# Mutations in a minibinder for an Endozoicomonas N-acetyltransferase domain-containing protein

The target is an N-acetyltransferase domain-containing protein from Endozoicomonas.

Target sequence: MSSPIVHKTQIRKAREIDIRPLIELCKESLLSSYGELVEAEQLHPWSEGGDIEKYVRGIWPQMLVAVAGPDLVGMLALQGNHIDIVWVSQTMRQQGIGQMLMDNAEEEVAQLCESIEVECLGPDIKTIQFYEDRGYVRKREYVDNISGVEKIVMSRTFESV

Starting binder sequence: NVADKLEIVYGLFMYQVRIARRESSDKDERKAFLKEFMRAFVERLEKLEEKRPLPPKVASLLIKLINALYDAYAAGADDEEIRRVYQAFVQ

Structure prediction before any mutation:
């Protein structure tokens, strides 16, 4: 007789103790995101400033994390109303964790801002669809001069009063 | 809550710092860009109060924070020093 062990996933603010797990998640995100676009290092927030550790140590107070039991399984980084990164561990995909992270981020940003935005890579059809399904629309498209990759700025406007 | 609003303001400012660095290598141009952002932020905050009033103490605190962040930036503070200015407001 056995039952699967099920850990409830919770979204919370990052804590200092999360820094090392966050570094590992960012590494996972880099390998997965850059497998198709190796020369687009400028497309992740840490590629402009050096390494992943420096990025995480600088931004962790502005991150949300998804936690399943003892495991940190997802992250979302905000700078005001701009989403820097959303990533869910490959082993925890398709369990609505990305949606939970987004719900929390959108609720927080709506407290002071009329909209929330993110930049997507033009070729990343799957990610673009993810945001479109949440009510984001394409606002602007451009080609990044350094990387040569098309980028799409997507934005969701919250209900106006 | 107030802490969430302070975090949003800090993030908005730091995102604009990132944009300013990307668009210009001239320190005076960066300062002018950020100062215009701050002016626009205050204006938007006043419009928000018309639709969804903020308690006066909260609005004042947000304005004090963004001014302190700009003052640190203009004085040559690095990102860690600016973050410590923000952290002082949340504590």
């Amino acid at each position: 007789m056995s039952s699967p062990i099920v850990h409830k996933t919770q979204i919370r603010k990052a804590r200092e103790i999360d820094i090392r797990p966050l570094i590992e998640l960012c590494k996972e995100s880099l390998l997965s995101s850059y497998g198709e676009l190796v020369e687009a290092e400028q497309l992740h927030p840490w590629s402009e400033g050096g390494d992943i550790e420096k990025y995480v140590r600088g931004i962790w107070p502005q991150m949300l994390v998804a936690v399943a039991g003892p495991d940190l399984v997802g992250m979302l980084a905000l700078q005001g109303n701009h989403i820097d990164i959303v990533w869910v561990s490959q082993t925890m995909r398709q369990q609505g964790i990305g949606q939970m992270l987004m719900d929390n981020a959108e609720e927080e940003v709506a407290q002071l801002c009329e909209s929330i935005e993110v930049e997507c890579l033009g070729p990343d059809i799957k990610t673009i669809q993810f945001y479109e399904d949440r009510g984001y629309v394409r606002k602007r498209e451009y080609v990044d001069n350094i990387s040569g990759v098309e980028k799409i700025v997507m934005s969701r406007t919250f209900e106006s009063v | 809550n107030v802490a969430d609003k302070l975090e949003i303001v800090y993030g908005l400012f730091m995102y604009q710092v990132r944009i300013a660095r990307r668009e210009s290598s001239d320190k005076d141009e960066r300062k002018a860009f950020l100062k215009e952002f701050m002016r626009a932020f205050v204006e938007r905050l006043e419009k928000l109060e018309e639709k969804r009033p903020l308690p006066p103490k909260v609005a004042s605190l947000l304005i004090k924070l963004i001014n302190a962040l700009y003052d640190a930036y203009a004085a040559g503070a690095d990102d860690e020093e600016i973050r410590r200015v923000y952290q002082a407001f949340v504590q």

All structures here are computer models, and all effects on binding are predictions from scoring them, not measurements.

Step 1. The binder receives asparagine in place of Tyr15 and glutamate in place of Arg44. Tyr15, in helix 1, lies against target Gln79 and hydrogen-bonds to His82, while Arg44, in helix 2, grazes target Glu114. Predicted binding is greatly reduced, and no reliable complex forms in the model. Losing the ring and placing an acid near Glu114 could both contribute.

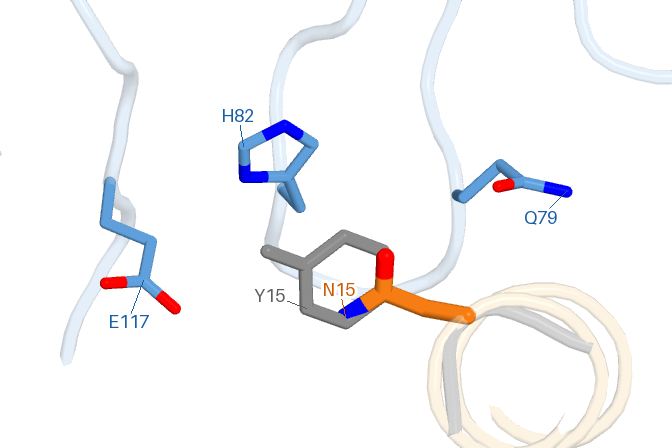
Asparagine in place of Tyr15, overlaid on the earlier pose near target Gln79, His82 and Glu117, with the old side chain gray, the new one orange and target residues blue. Throughout, dashed lines are the polar contacts of just the one model drawn; the description keeps to bonds found in a majority of the models.

Step 2. Helix 1 takes threonine in place of Glu7, which forms a salt bridge with target Lys13, and proline in place of Tyr10, which rests on target Gln62. The modelled interface deteriorates sharply, leaving the binder's placement uncertain. Proline lacks a backbone amide hydrogen and may disrupt the helix here.

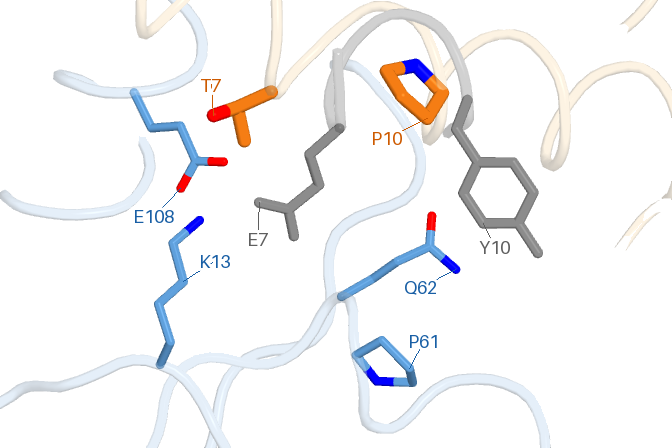
Threonine in place of Glu7 and proline in place of Tyr10, overlaid on the earlier pose near target Lys13 and Gln62.

Step 3. The mutations are valine in place of Ile8 and phenylalanine in place of Leu48. Ile8 sits against Glu108, Val109 and Leu112 of a target helix, and Leu48, in helix 2, just reaches Leu112. The variant is far inferior by the score and has no dependable pose. Valine may underfill this largely hydrophobic patch, or phenylalanine may crowd it.

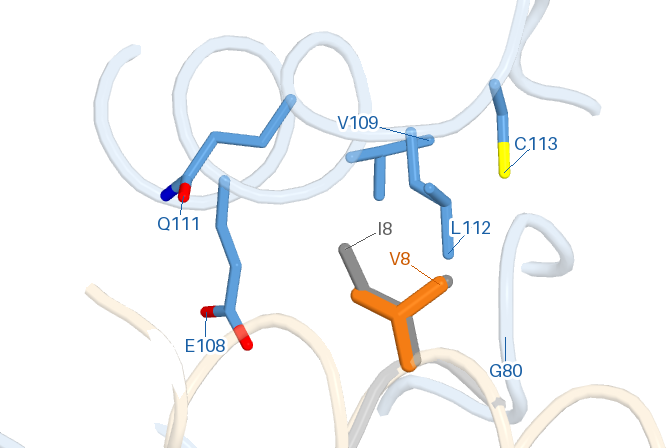
Valine in place of Ile8, overlaid on the earlier pose near target Glu108, Val109 and Leu112.

Step 4. This variant has arginine in place of Tyr10, which contacts target Gln62, and histidine in place of Arg44, near target Glu114. The pair is predicted to be very harmful. Arg10 only brushes Gln62, while His44 meets Glu114 and hydrogen-bonds to the target backbone at Leu112. With contacts both gained and lost along helix 1, the cause is unclear.

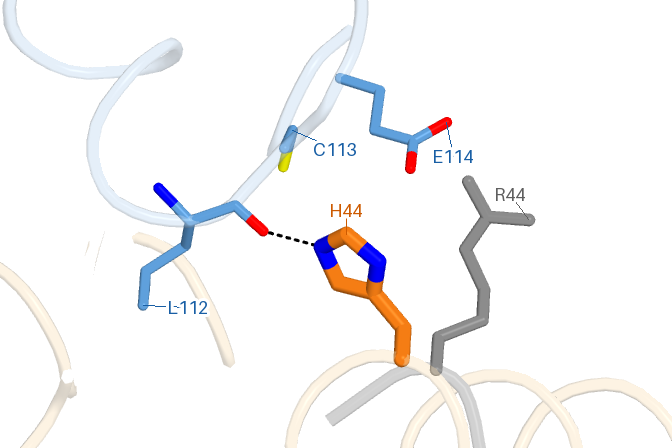
Histidine in place of Arg44, with target Leu112, Cys113 and Glu114.

Step 5. The binder's N-terminal end receives histidine in place of Asn1 and glutamine in place of Lys5. Both original residues hydrogen-bond to target Gln111, Asn1 through its backbone. Predicted binding falls steeply, and the model cannot place the binder with confidence. Glutamine can still form hydrogen bonds, so lysine's length or charge may matter.

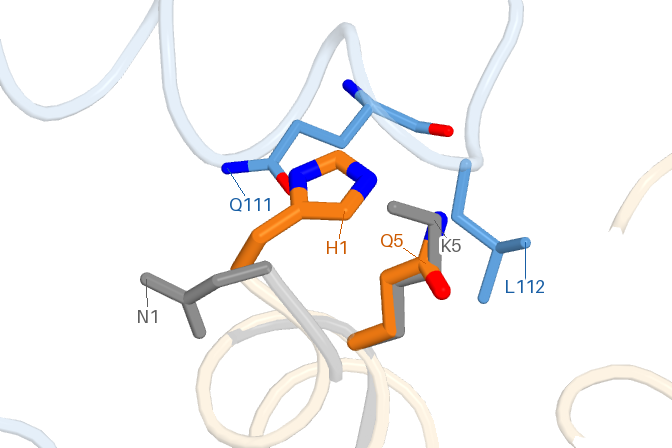
Histidine in place of Asn1 and glutamine in place of Lys5, overlaid on the earlier pose near target Gln111 and Leu112.

Step 6. The same two partners of target Gln111 change, with serine in place of Asn1 and glutamate in place of Lys5. The modelled interface deteriorates severely, with no credible pose. An acid may be unwelcome near the target helix bearing Glu108, although the change at position 1 could also be responsible.

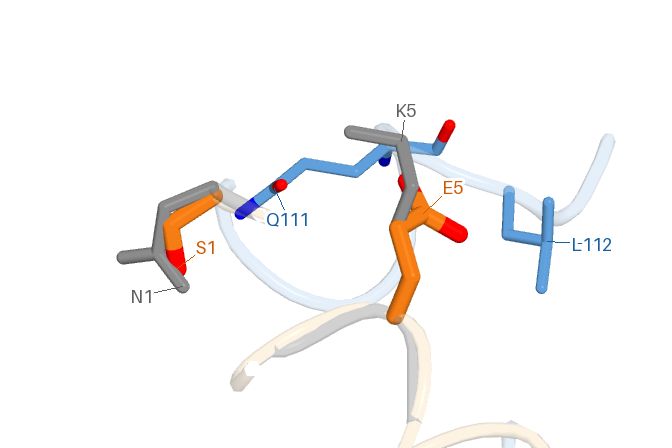
Serine in place of Asn1 and glutamate in place of Lys5, overlaid on the earlier pose near target Gln111 and Leu112.

Step 7. The binder takes valine in place of Leu45, in helix 2, and asparagine in place of Leu54, in the following loop. Each leucine lightly touches target Leu112. By the score the result is much inferior, and its pose is unreliable. Such light contacts explain little, but the leucines may also support the binder's fold.

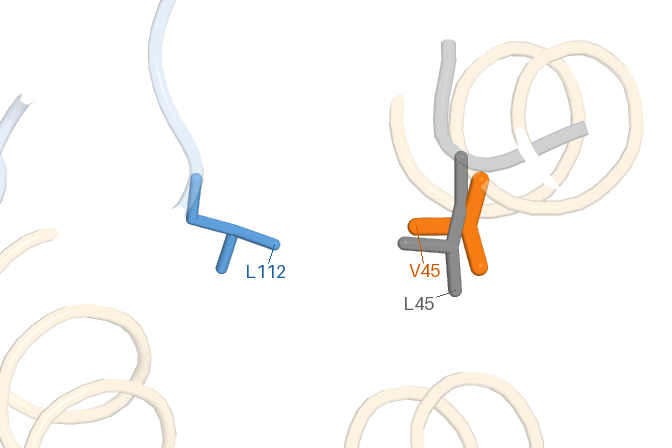
Valine in place of Leu45, overlaid on the earlier pose near target Leu112.

Step 8. The mutations are methionine in place of Ile8, which contacts target Glu108, Val109 and Leu112, and arginine in place of Pro53, a loop residue with no consistent partner. The modelled interface improves, and this becomes the best design so far, carrying both mutations forward. Met8 keeps the same three neighbors, and Arg53 grazes target Ala110. Binder Lys5 gains contact with Leu112 and Tyr15 a hydrogen bond to Glu117, while Asp4 loses its bonds to Lys13 and Gln111. Flexible, unbranched methionine may let the helix settle better, though its effect is not isolated.

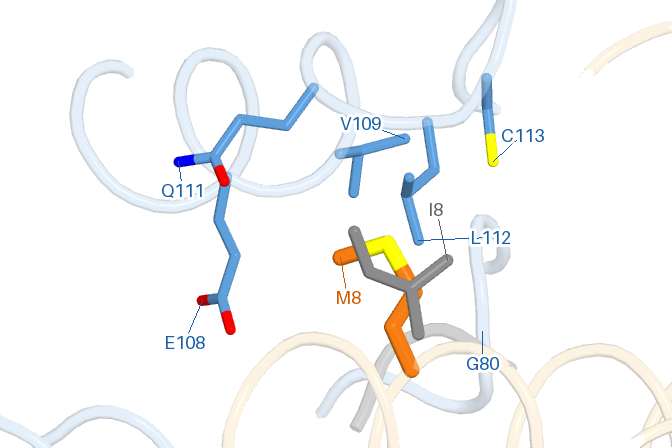
Methionine in place of Ile8, with target Glu108, Val109 and Leu112.

Step 9. Helix 1 receives phenylalanine in place of Met8, on the target's Val109 and Leu112 patch, and leucine in place of Gly11, which skims target Gln62, Gln79 and Gly80. Against the new best design, predicted binding is greatly reduced, with no trustworthy pose. The helix probably passes too close to the target at position 11 to admit leucine, and the ring adds further bulk.

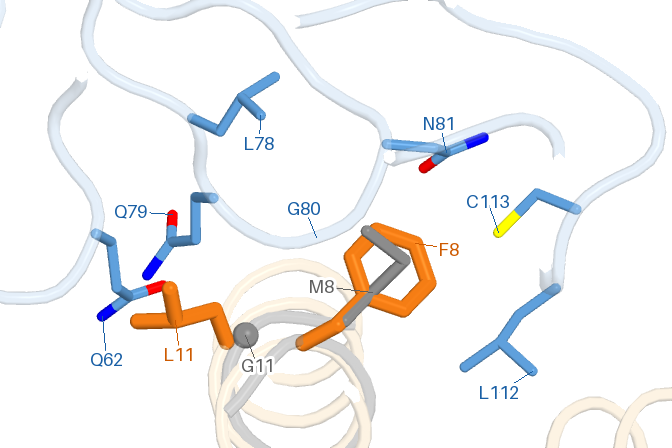
Phenylalanine in place of Met8 and leucine in place of Gly11, overlaid on the earlier pose near target Gln62, Gln79, Gly80 and Leu112.

Step 10. The variant carries lysine in place of Tyr10 and glutamate in place of Arg44. In the best design so far, Tyr10 only brushes target Gln62, whereas Arg44 forms a salt bridge with target Glu114 and a hydrogen bond to the Leu112 backbone. The combination is predicted to be strongly harmful. Lys10 still brushes Gln62, but Glu44 makes neither bond and puts its negative charge beside Glu114, so repulsion is a likely contributor.

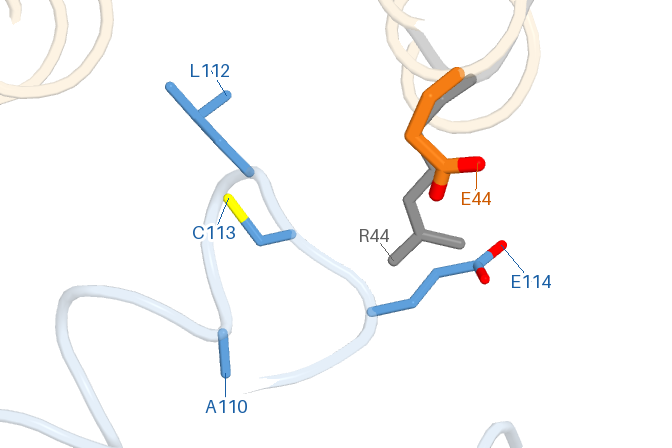
Glutamate in place of Arg44, with target Leu112 and Glu114.

Step 11. The binder takes serine in place of Met8 and lysine in place of Arg44, two residues that both contact target Leu112. The modelled interface deteriorates markedly. Ser8 scarcely reaches the target, Lys44 loses the salt bridge to Glu114 and the backbone hydrogen bond, and binder Leu48 and Leu54 no longer pack against Leu112. Serine is probably too small and polar, and a positive charge alone may not replace arginine's reach and multiple hydrogen-bond donors.

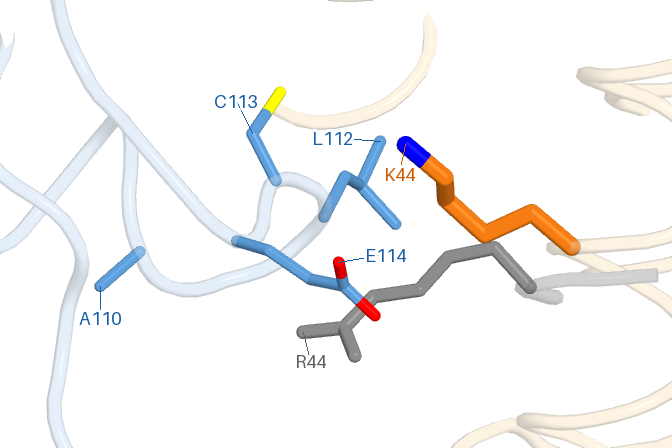
Lysine in place of Arg44, with target Leu112 and Glu114.

Step 12. The mutations are proline in place of Glu7, which pairs with target Lys13 and lies against Pro61 and Gln62, and isoleucine in place of the binder's Leu62, which meets target Leu112 from helix 3. Predicted binding is essentially unchanged, and neither is kept. Ile62 preserves its contact, while Pro7 only grazes Pro61 and Gln62. The salt bridge therefore appears dispensable.

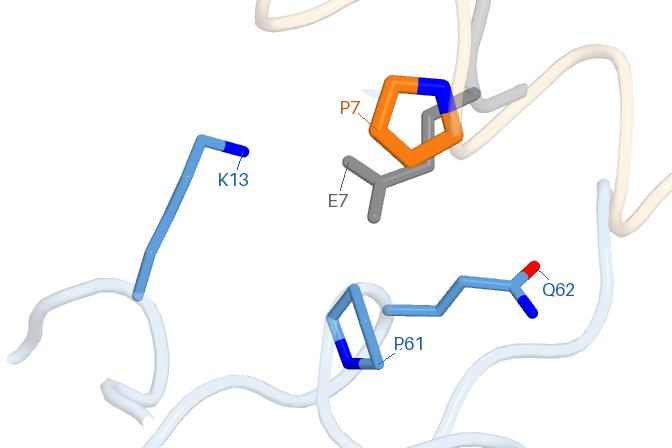
Proline in place of Glu7, with target Lys13, Pro61 and Gln62.

Step 13. Helix 1 takes serine in place of Glu7, the partner of target Lys13, and leucine in place of Met8, on the Val109 and Leu112 patch. The pair is predicted to be harmless but offers no clear gain, so the best design so far stands. Ser7 hydrogen-bonds to the target backbone at Pro61, Leu8 contacts Gly80, Val109 and Leu112, and binder Gly11 gains a backbone hydrogen bond with Gly80. Leucine seems to fill the patch adequately.

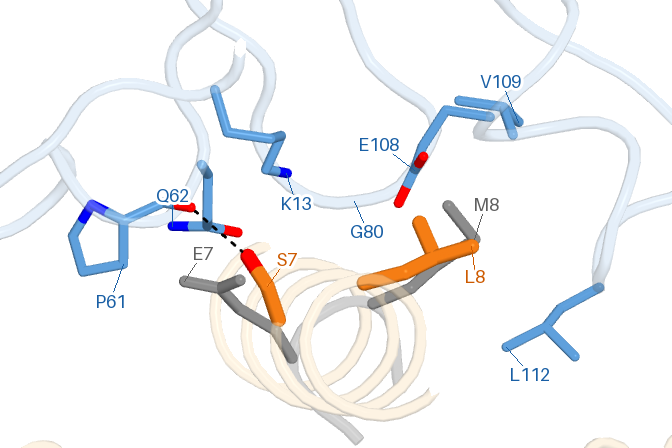
Serine in place of Glu7 and leucine in place of Met8, with target Pro61, Gly80, Val109 and Leu112.

Step 14. This variant has aspartate in place of Arg44, which bonds to target Glu114 and Leu112, and alanine in place of Arg53, at the edge of target Ala110. It is far inferior by the score and yields no convincing pose. As in step 10, an acid near Glu114 is the likelier cause, since Arg53 makes so little contact.

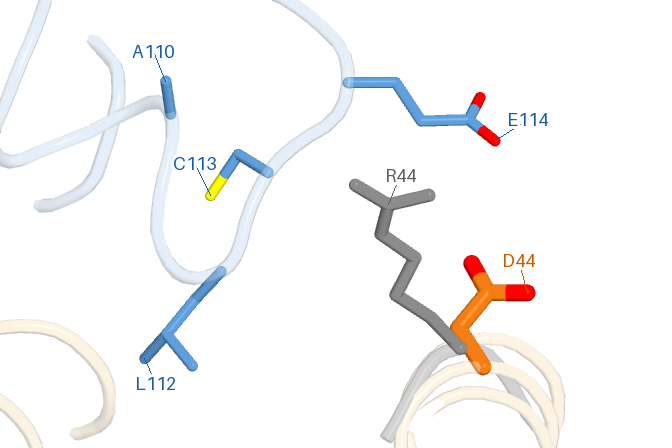
Aspartate in place of Arg44, overlaid on the earlier pose near target Leu112 and Glu114.

Step 15. The binder receives phenylalanine in place of Met8, which lies against target Glu108, Val109 and Leu112, and arginine in place of Leu45, which grazes Leu112. Predicted binding drops heavily. Phe8 does find room against target Gly80, Val109, Leu112 and Cys113, while Arg45 has no stable partner. The contacts do not explain the loss, although arginine might disturb the binder's own hydrophobic packing.

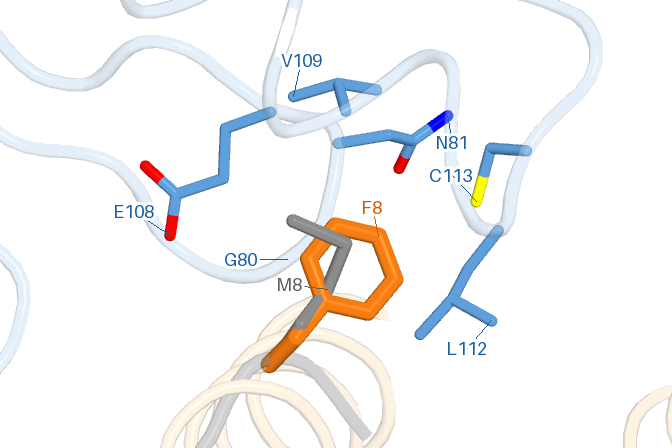
Phenylalanine in place of Met8, with target Gly80, Val109, Leu112 and Cys113.

Step 16. The mutations are tryptophan in place of Met8, on the same patch, and leucine in place of Phe41, a helix 2 residue just touching target Leu112. The modelled interface deteriorates drastically, and the binder's position is unresolved. Tryptophan may be too large for the site, or the binder's core may need Phe41.

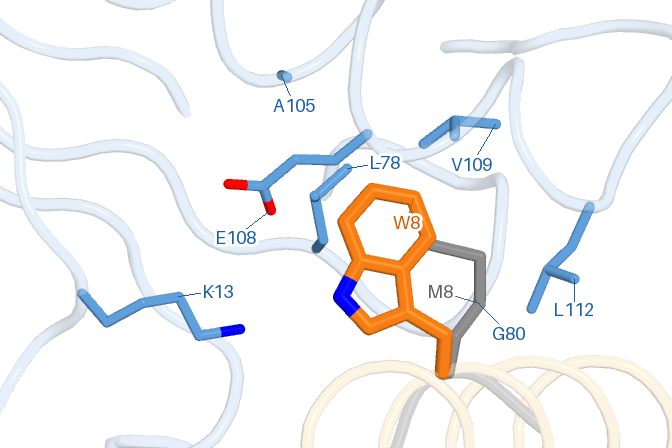
Tryptophan in place of Met8, overlaid on the earlier pose near target Glu108, Val109 and Leu112.

Step 17. Helix 1 takes leucine in place of Glu7, which contacts target Lys13, Pro61 and Gln62, and histidine in place of Tyr15, which lies on target Gln79 and hydrogen-bonds to His82 and Glu117. The pair is predicted to be helpful, and both mutations enter the best design so far. Leu7 rests on Pro61 and Gln62 without the salt bridge, and His15 packs against Gln79 and His82 without tyrosine's hydrogen bonds. Binder Glu23 gains a salt bridge to target Arg140. Nonpolar contact with Pro61 and a more compact ring may each help, but their effects cannot be separated.

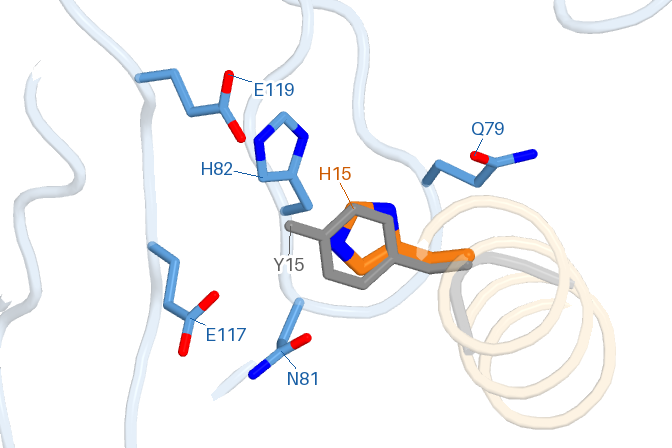
Histidine in place of Tyr15, with target Gln79, His82 and Glu117.

Step 18. The variant has alanine in place of Arg18, which forms a salt bridge with target Asp84 and a hydrogen bond to Gln79, and histidine in place of Leu48, which lies against target Leu112. Predicted binding is much reduced, and both are discarded. Ala18 has no lasting contact and His48 only skims Leu112, so the pair probably weakens a polar anchor and the hydrophobic cluster together.

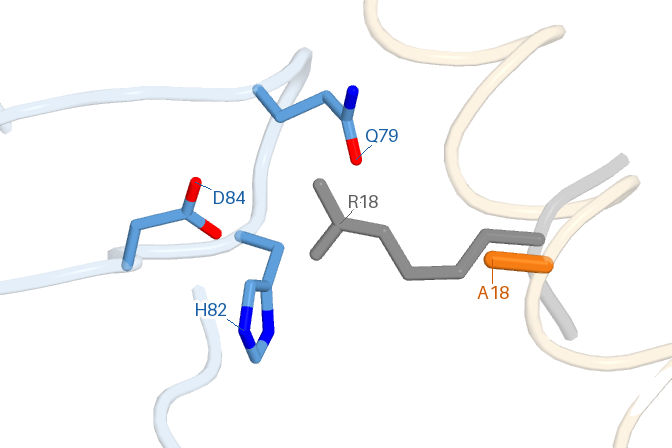
Alanine in place of Arg18, with target Gln79, His82 and Asp84.

The best design overall comes from step 17 and carries Leu7, Met8, His15 and Arg53. It is far superior to the starting design by the score, and its interface is modelled with confidence.

Final binder sequence: NVADKLLMVYGLFMHQVRIARRESSDKDERKAFLKEFMRAFVERLEKLEEKRRLPPKVASLLIKLINALYDAYAAGADDEEIRRVYQAFVQ

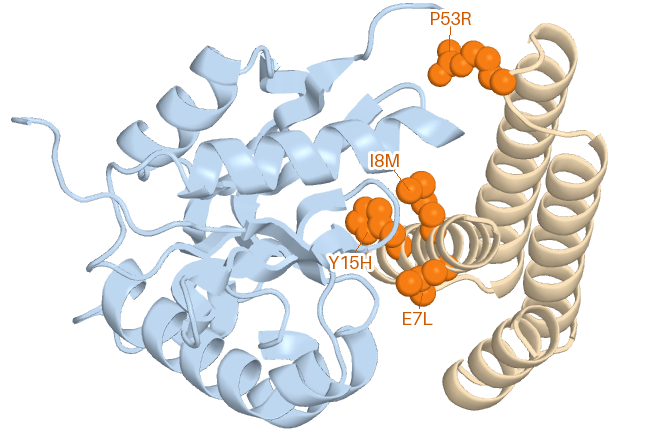
The whole final complex, with the target pale blue, the binder pale orange and side chains that differ from the start as orange spheres.

The predictions favor a hydrophobic cluster around target Leu112, formed by a medium-sized aliphatic residue at binder position 8 (methionine or leucine) and by leucines at 48, 54 and 62, the last of which tolerates isoleucine. Along helix 1, they favor lysine at 5 for target Gln111, leucine at 7 for Pro61 and Gln62, glycine at 11 and leucine at 12 beside Gly80, and a ring such as histidine at 15 for Gln79 and His82. Complementary charges flank this core, with binder Arg18, Arg22 and Arg44 meeting target Asp84, Glu119 and Glu114, and binder Glu23 meeting target Arg140. Because every mutation was tested in a pair, the cautions are inferences. The predictions argue against replacing Arg44, especially with an acid, against small or aromatic residues at 8, against proline at 10 or bulk at 11, and against polar substitutes for the leucines around target Leu112.